User: My target is a phosphoribosyl-ATP diphosphatase from Flavobacteriia: MSKKFPFLKKLEHQMEEAKLNDSEYKRIRKKYRSGAAQIAKKMGEEAVEMVIASGEESDEDFLEESADVLYYYLLALHNRGFSLRDVLLILKNRHKDA

My starting binder is an antibody Fv: VH: QVQLQESGPGLVKPSETLSLTCTVSGFSVSSAHNHWVRQAPGKGLEWLGVILISGSTSYNTPFTSRLTISVDTSKNQFSLKLSSVTAADTAVYYCARSLTDEINHWGQGTLVTVSS VL: EIVLTQSPDFQSVTPKEKVTITCRASQSDLIEIHWYQQKPDQSPKLLIKHTDILESGIPSRFSGSGSGTDFTLTINSLEAEDAATYYCQQPQVFTWTFGQGTKLEIK

The predicted pose of the binder on its target:
Amino acid sequence: MSKKFPFLKKLEHQMEEAKLNDSEYKRIRKKYRSGAAQIAKKMGEEAVEMVIASGEESDEDFLEESADVLYYYLLALHNRGFSLRDVLLILKNRHKDA
Amino acid sequence: QVQLQESGPGLVKPSETLSLTCTVSGFSVSSAHNHWVRQAPGKGLEWLGVILISGSTSYNTPFTSRLTISVDTSKNQFSLKLSSVTAADTAVYYCARSLTDEINHWGQGTLVTVSS
Amino acid sequence: EIVLTQSPDFQSVTPKEKVTITCRASQSDLIEIHWYQQKPDQSPKLLIKHTDILESGIPSRFSGSGSGTDFTLTINSLEAEDAATYYCQQPQVFTWTFGQGTKLEIK
Repeated sequence: MSKKFPFLKKLEHQMEEAKLNDSEYKRIRKKYRSGAAQIAKKMGEEAVEMVIASGEESDEDFLEESADVLYYYLLALHNRGFSLRDVLLILKNRHKDA
Repeated sequence: QVQLQESGPGLVKPSETLSLTCTVSGFSVSSAHNHWVRQAPGKGLEWLGVILISGSTSYNTPFTSRLTISVDTSKNQFSLKLSSVTAADTAVYYCARSLTDEINHWGQGTLVTVSS
Repeated sequence: EIVLTQSPDFQSVTPKEKVTITCRASQSDLIEIHWYQQKPDQSPKLLIKHTDILESGIPSRFSGSGSGTDFTLTINSLEAEDAATYYCQQPQVFTWTFGQGTKLEIK
């Protein structure tokens, strides 16, 4: 998993480290300090933008909004002490049953 | 500085409830997963359970009927209660925390002896 | 339920040698392993997180690797202060499991 997507592992590591008071990742840390409700609001806003882009905008615009959804989705997971790995385990178990 | 410190009685009688408190400083108890881990003399680490950021708990299977972990956000503390103890529950008890899945800070540990 | 089996249980080692400790998971289930060091009468300390990420403040002679079911902790040039018990740990959703431990002693 980590060898296939090294930037994804790096991004999640940064999100985890940003929870430390003395973290160098100050922009991510500021997002955590804005609180869970604000993170959820941003994720919802970006999801709506992605839906709009899927129907009416260029492939480039769709990918930009998709990246924003992924970013805030990961941030919301890390804010609750979960990572993408936890979600993939759930999906893997569902696939085994199918 | 992140610190965790266990407190509670070092001696507990058989059949009674073992009760420990972990006092946390340098972070909010509600911003991390908070664990209890124990180690019987000369033995390995045994994970007991966790109270998650959400307030939900998960317990290691042998302890599901005897273990309660709770949080007190106003005191920045979390607690362990283990009922119906026996000599097999004699161990050093650690409180610890994780941000996701690795346990990155540990308390100093407190020895609890179960004896008449 | 995943069982972690470490090897060896015990090893007597000479300073400056390369030491390898293994951790095998009973299932290949998107596992990442964390490694802890515990010196006598001390609390455990995180060494390696997420299989191969060195924790801040840990000497570079420590490294981790592996995937699937097989993971290793390597001490490239052992120092006397590395005499300790080492534990691997695998988290799952809502569950944390430790290996049985590997004790290193200095000859």

What is the site like?

Advisor: It is largely helical and rich in charges, spanning Lys9 to Asn21 and His78 to Lys96, with hydrophobic footholds such as Phe82 and Leu89. All structures and binding effects here come from computation rather than experiment.

Numbering is sequential along each chain. Binder residues carry VH or VL, and unlabelled residues are the target's. Each step mutates the template, meaning the best design so far.

User: With VH L99R + E102H, is binding tightened or loosened?

Advisor: Loosened, by the look of the prediction. VH Leu99 rests against Glu16 and Lys19, while VH Glu102 sits near the like-charged Glu16. The variant cannot be placed reliably, so neither mutation can be singled out.

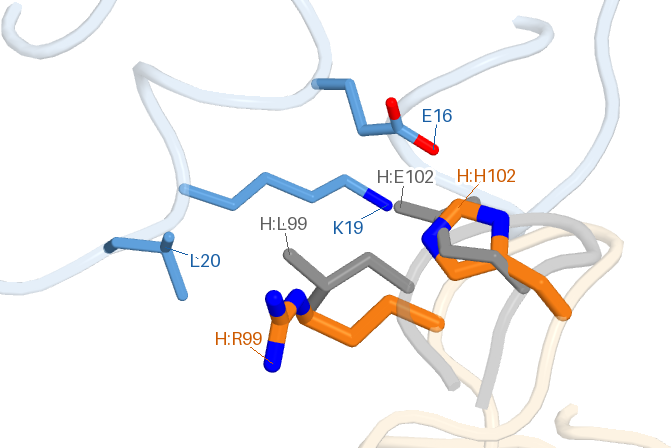
VH L99R + E102H near Glu16, Lys19 and Leu20, with old side chains gray, new ones orange and target residues blue. Each close-up shows one of several predicted models, with close polar atoms joined by dashes; the description keeps to bonds found in a majority of the models.

User: What is your best estimate: does VL I53T strengthen, weaken or preserve binding?

Advisor: Weakens it, by this prediction. VL Ile53, in CDR-L2, lies against Lys9 and His13. The new pose is uncertain, but the smaller threonine may cover that patch less well.

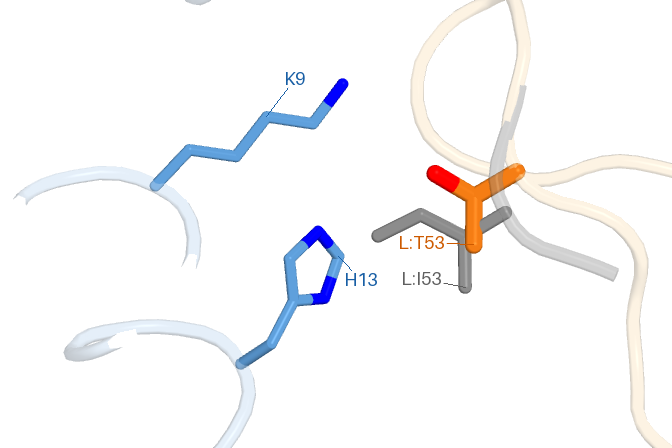
VL I53T beside target Lys9 and His13.

User: Should I expect VH I53R to leave binding intact, or change it?

Advisor: Expect a change for the worse. VH Ile53, in CDR-H2, leans on Arg80. Another positive charge could be repelled there, though no dependable pose confirms it.

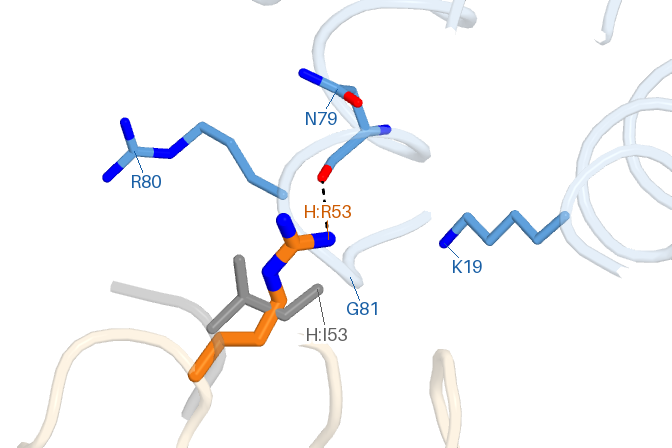
VH I53R with target Lys19, Asn79, Arg80 and Gly81.

User: Suppose someone swaps in VH E102L. Is that an upgrade?

Advisor: No, more of a wash in the model. Leucine removes the CDR-H3 negative charge near Glu16, apparently to little effect, and its own placement is unclear. The starting design remains the template.

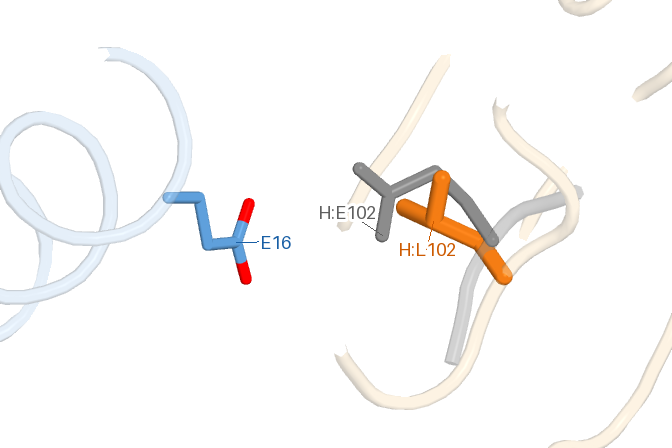
VH E102L near target Glu16.

User: If VL L30F + I53E goes in, is the complex more or less stable?

Advisor: Less stable, as predicted here. VL Leu30, in CDR-L1, nestles against Leu88, Leu89 and Lys92 and has a backbone hydrogen bond to Arg85. Phenylalanine may fit badly there, or glutamate may poorly replace the packing of VL Ile53; the new geometry is unresolved.

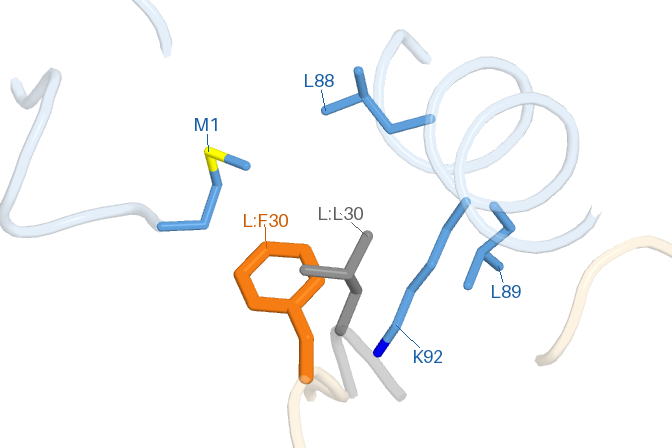
VL L30F, overlaid on the earlier design's pose, with target Met1, Leu88, Leu89 and Lys92.

User: Does VL L30W + I31V tighten or loosen binding?

Advisor: Loosens it, the prediction suggests. VL Ile31 only grazes Arg85, whereas VL Leu30 is well engaged. Both aromatic replacements accompany losses, hinting at limited room, but neither is tested alone or yields a trustworthy pose.

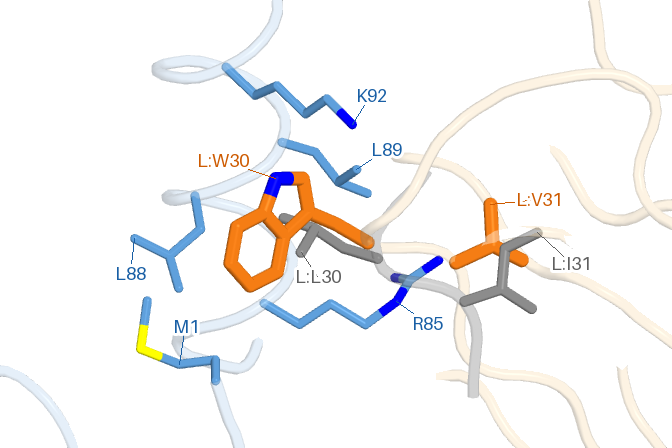
VL L30W + I31V with target Met1, Arg85, Leu88, Leu89 and Lys92.

User: Would you estimate that VH A32F + VL V93F strengthens, weakens or preserves binding?

Advisor: Strengthens it, by the computed estimate. In CDR-H1, VH Ala32 has no lasting contact, while VH Phe32 just reaches Lys19. In CDR-L3, VL Val93 meets Asp86 and Leu89, while VL Phe93 meets Leu89 and Asn93. VL His50 also gains packing against Glu16. The rings plausibly fill spare space, though this step cannot divide the credit. Both enter the template.

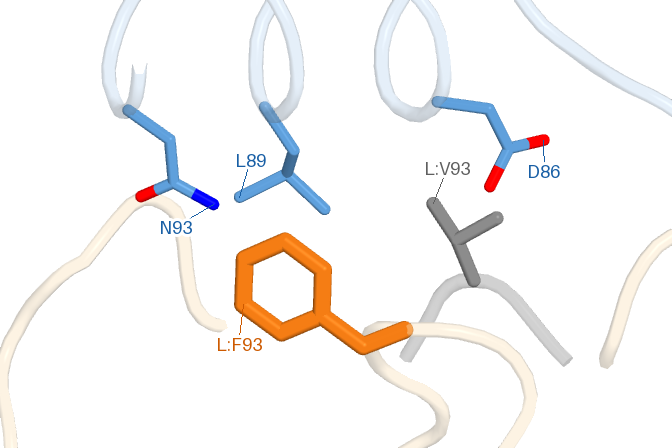
VL V93F with target Asp86, Leu89 and Asn93.

User: Will VL Q92E + T95L leave binding intact, or change it?

Advisor: Change it, for the worse, in the model. VL Gln92 lies against Leu89, which glutamate hardly reaches, perhaps because a charge suits that hydrophobic neighbor poorly. VL position 95 makes no steady contact either way. A new salt bridge from VL Glu32 to Lys9 evidently does not compensate.

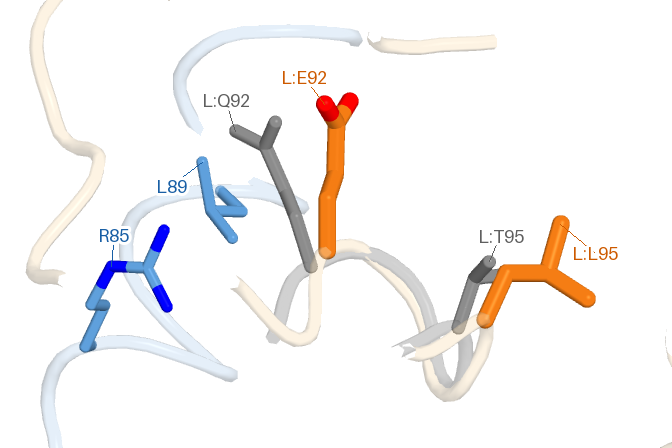
VL Q92E + T95L with target Arg85 and Leu89.

User: Would swapping in VH N104D + VL P91R be an upgrade?

Advisor: Yes, a predicted upgrade. VL Arg91, in CDR-L3, keeps proline's backbone hydrogen bond to Arg85 and adds a salt bridge to Asp86, which may outweigh sitting near the positive Arg85. VH position 104 only brushes Leu20 before and after.

Elsewhere, VH gains contacts with Lys19 and Leu20, while VL loses some with Lys9 and Lys92. The bridge is thus only one possible cause, and both mutations join the template.

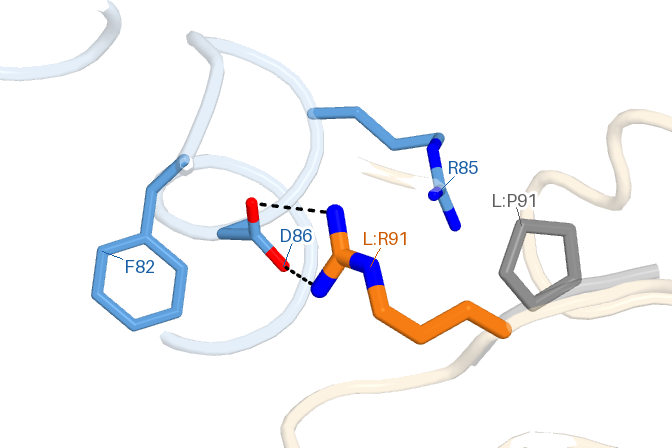
VL P91R with target Phe82, Arg85 and Asp86.

User: With VL D29F + L30D, is the complex more or less stable?

Advisor: Far less stable, the model says. VL Asp29 forms a salt bridge with Lys92, whereas phenylalanine only skims the surface. Aspartate in place of VL Leu30 gives up close packing against Arg85, Leu88 and Leu89, and the bridge from VL Arg91 to Asp86 disappears too. The chemistry seems reversed: a hydrophobic ring faces lysines and a charge faces leucines.

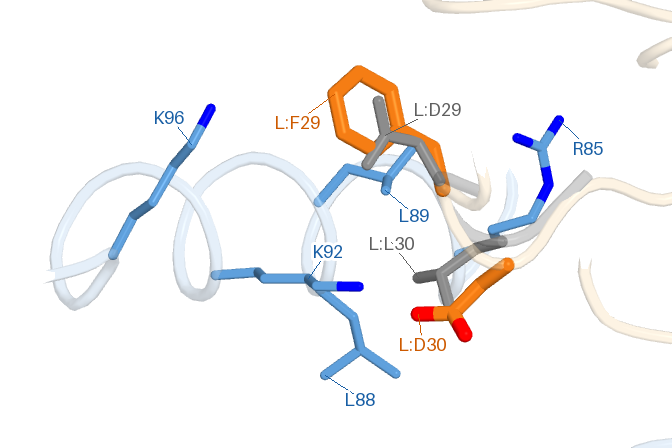
VL D29F + L30D with target Arg85, Leu88, Leu89, Lys92 and Lys96.

User: Is binding tightened or loosened by VH L99G + VL F93L?

Advisor: Seemingly neither, as modelled. Glycine gives up the packing of VH Leu99 against Glu16, Lys19 and Leu20. VL Leu93 keeps Asp86 and Leu89 but loses Ile90, which phenylalanine reaches in this template. VH Thr100 engages Glu16 more closely, possibly compensating. The template stays.

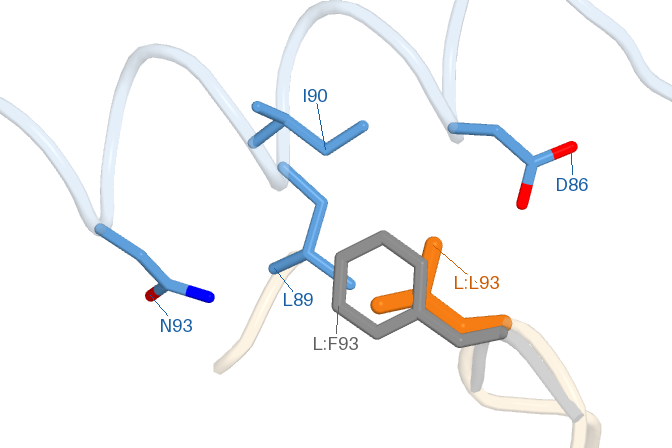
VL F93L with target Asp86, Leu89, Ile90 and Asn93.

User: Your estimate for VH H33L + VL F93M: stronger, weaker or preserved binding?

Advisor: Preserved, by this prediction. VH His33 touches Gly81 and hydrogen-bonds to its backbone, while leucine makes only glancing contact. Methionine retains the contacts of VL Phe93 with Asp86, Leu89 and Ile90, suggesting that a ring is optional there. Other contacts shift both ways, and neither mutation is kept.

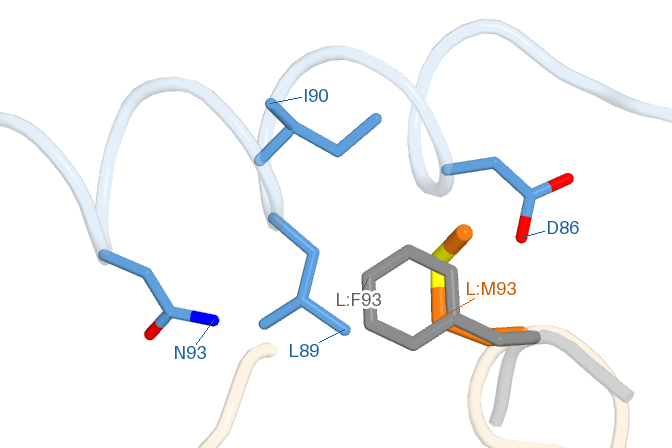
VL F93M with target Asp86, Leu89, Ile90 and Asn93.

User: Should I expect VH R97N + VL I53W to change binding?

Advisor: Expect it to stay intact. VH Arg97 has only a faint contact with Leu20 to lose, and VL Trp53 lies against His13 as isoleucine does. There appears to be room for bulk but no reward, so the template is unchanged.

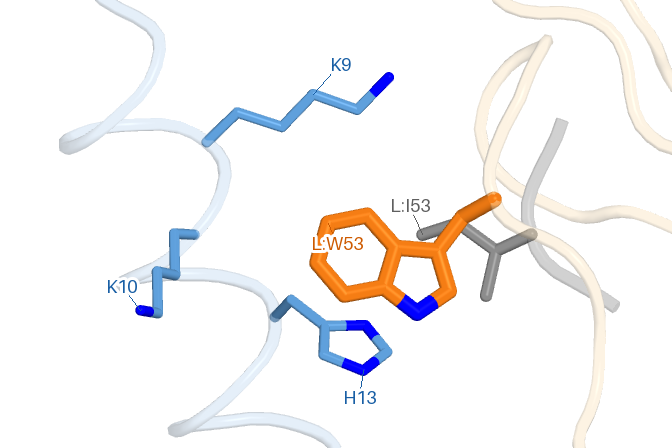
VL I53W with target Lys9, Lys10 and His13.

User: Suppose VL I53H goes in. An upgrade?

Advisor: No, a predicted wash, and it is not kept. Histidine also rests against His13, while VH Phe32 picks up Lys19. Given the threonine result, enough side-chain surface may matter more here than strict hydrophobicity.

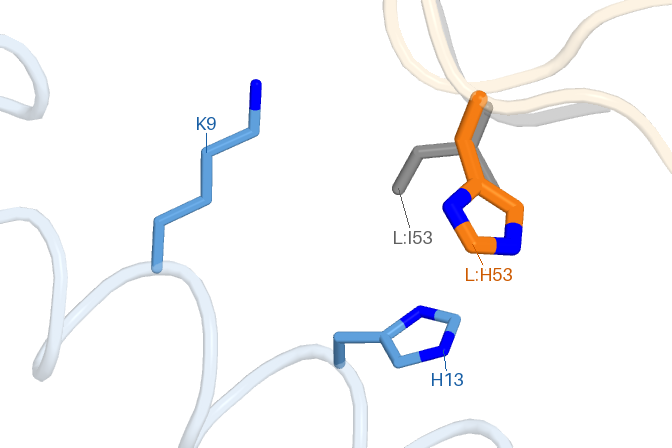
VL I53H beside target Lys9 and His13.

User: Would VH E102Y make the complex more or less stable?

Advisor: About equally stable, as computed. Tyrosine replaces the like-charge pairing with a hydrogen bond to Glu16 and settles against Glu16 and Leu20. These attractive contacts do not explain the flat result. The template keeps glutamate.

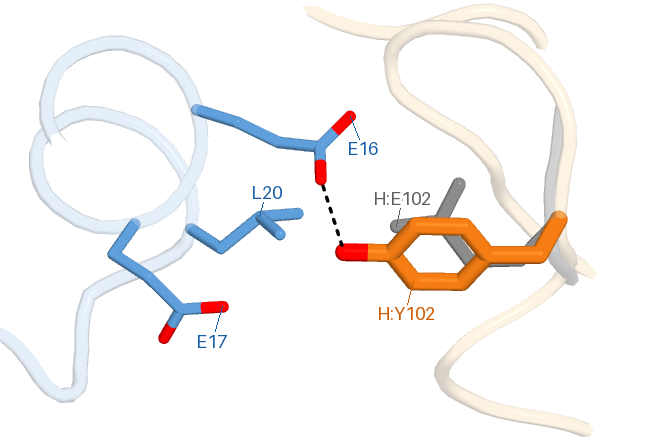
VH E102Y with target Glu16, Glu17 and Leu20.

User: With VL H50F, is binding tightened or loosened?

Advisor: Tightened, by the look of the model. VL His50, in CDR-L2, touches and hydrogen-bonds to Glu16. Phenylalanine loses that bond, keeps the packing and regains a backbone hydrogen bond to Lys9.

Backbone hydrogen bonds also form from VH Gly26 to Asn21 and VH Thr100 to Glu16. VH Phe32 shifts from Leu20 to Lys19, which VH Ser31 and VH Leu99 release. The benefit may come from this broader reseating, and the mutation joins the template.

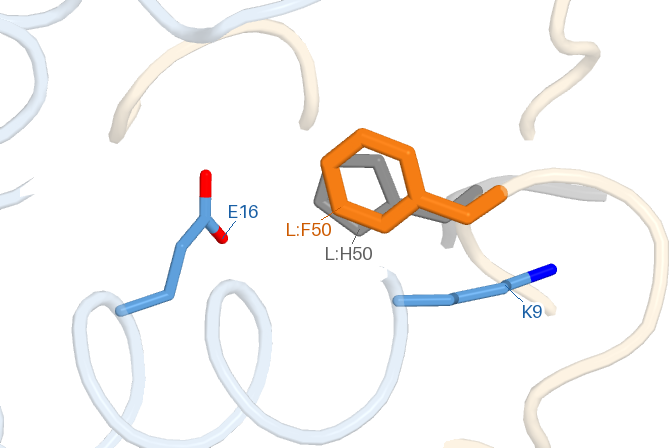
VL H50F with target Lys9 and Glu16.

User: Do you estimate that VH H33P + VL F94W strengthens, weakens or preserves binding?

Advisor: Weakens it, by this computation. Proline loses the hold of VH His33 on Gly81, while VL Trp94 meets Phe82 as phenylalanine does. Since the variant with VH Leu33 copes without the hydrogen bond, proline's backbone constraint or tryptophan's bulk may be responsible.

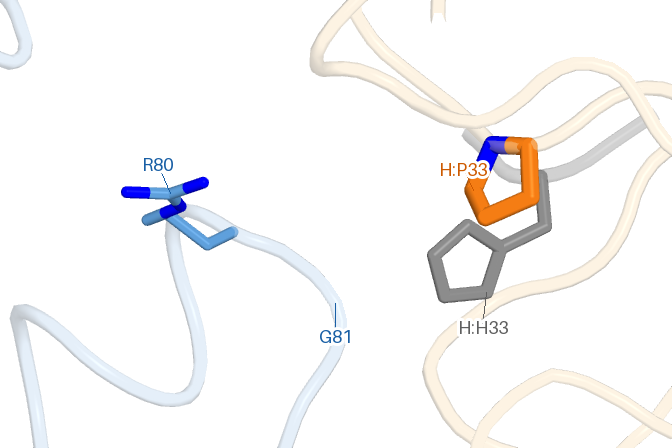
VH H33P with target Arg80 and Gly81.

User: Should VH F32V leave binding intact, or change it?

Advisor: The predicted change is for the worse. VH Phe32 lies against Lys19, but valine makes no stable contact. VH Leu99 also loses Leu20, VH Thr100 its backbone bond to Glu16, and VL Gln92 its contact with Leu89. This lone mutation suggests that the ring's reach helps seat the wider interface, and phenylalanine stays.

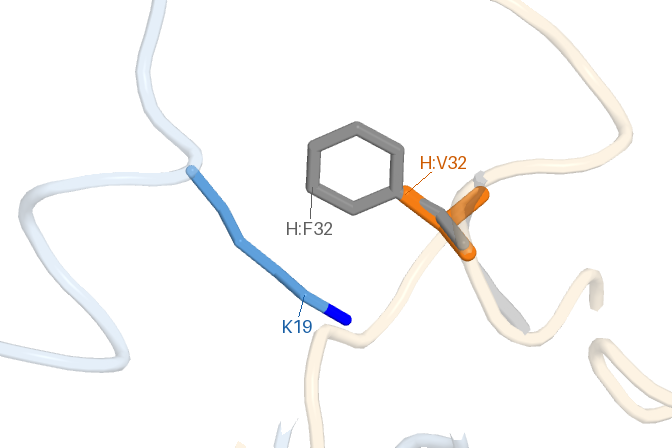
VH F32V near target Lys19.

User: Which design comes out best overall?

Advisor: The template carrying VH A32F + N104D and VL H50F + P91R + V93F: VH: QVQLQESGPGLVKPSETLSLTCTVSGFSVSSFHNHWVRQAPGKGLEWLGVILISGSTSYNTPFTSRLTISVDTSKNQFSLKLSSVTAADTAVYYCARSLTDEIDHWGQGTLVTVSS VL: EIVLTQSPDFQSVTPKEKVTITCRASQSDLIEIHWYQQKPDQSPKLLIKFTDILESGIPSRFSGSGSGTDFTLTINSLEAEDAATYYCQQRQFFTWTFGQGTKLEIK

It is predicted to bind far better than the start, with a confidently modelled interface.

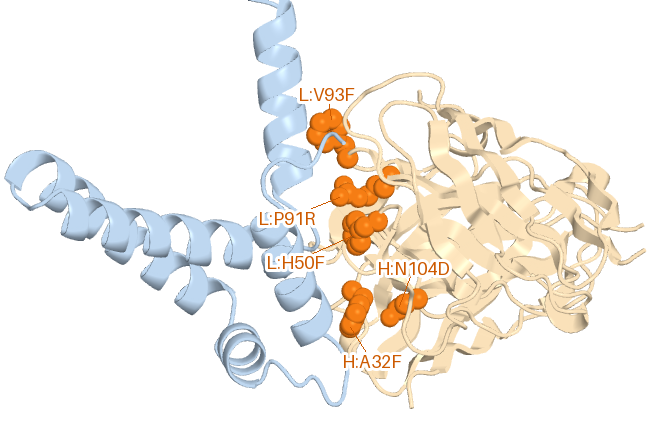
The final complex, with the target pale blue, the binder pale orange and side chains that differ from the start as orange spheres.

User: What does this target want from a binder?

Advisor: The predictions favor hydrophobic packing bordered by complementary charges. Around Leu89, that means leucine at VL 30, neutral glutamine at VL 92 and a sizeable hydrophobic residue at VL 93. Salt bridges link VL Asp29 to Lys92 and Lys96, VL Arg91 to Asp86, and VH Asp101 to Arg85.

Along Lys9 to Asn21, they favor phenylalanine at VH 32 and VL 50, each supported by a single mutation, and isoleucine or a ring at VL 53. VH Thr100 bonds to Glu16, VL Lys49 pairs with Glu17 and VL Asp52 with Lys9. VH Ile53, VH His33 and VL Phe94 cover Arg80 to Phe82, while VH 102 is permissive.

They disfavor arginine at VH 53, threonine at VL 53 and valine at VH 32. Paired mutations also caution against aromatics at VL 30, glutamate at VL 92, proline at VH 33 and, above all, exchanging the acidic and hydrophobic roles of VL 29 and VL 30.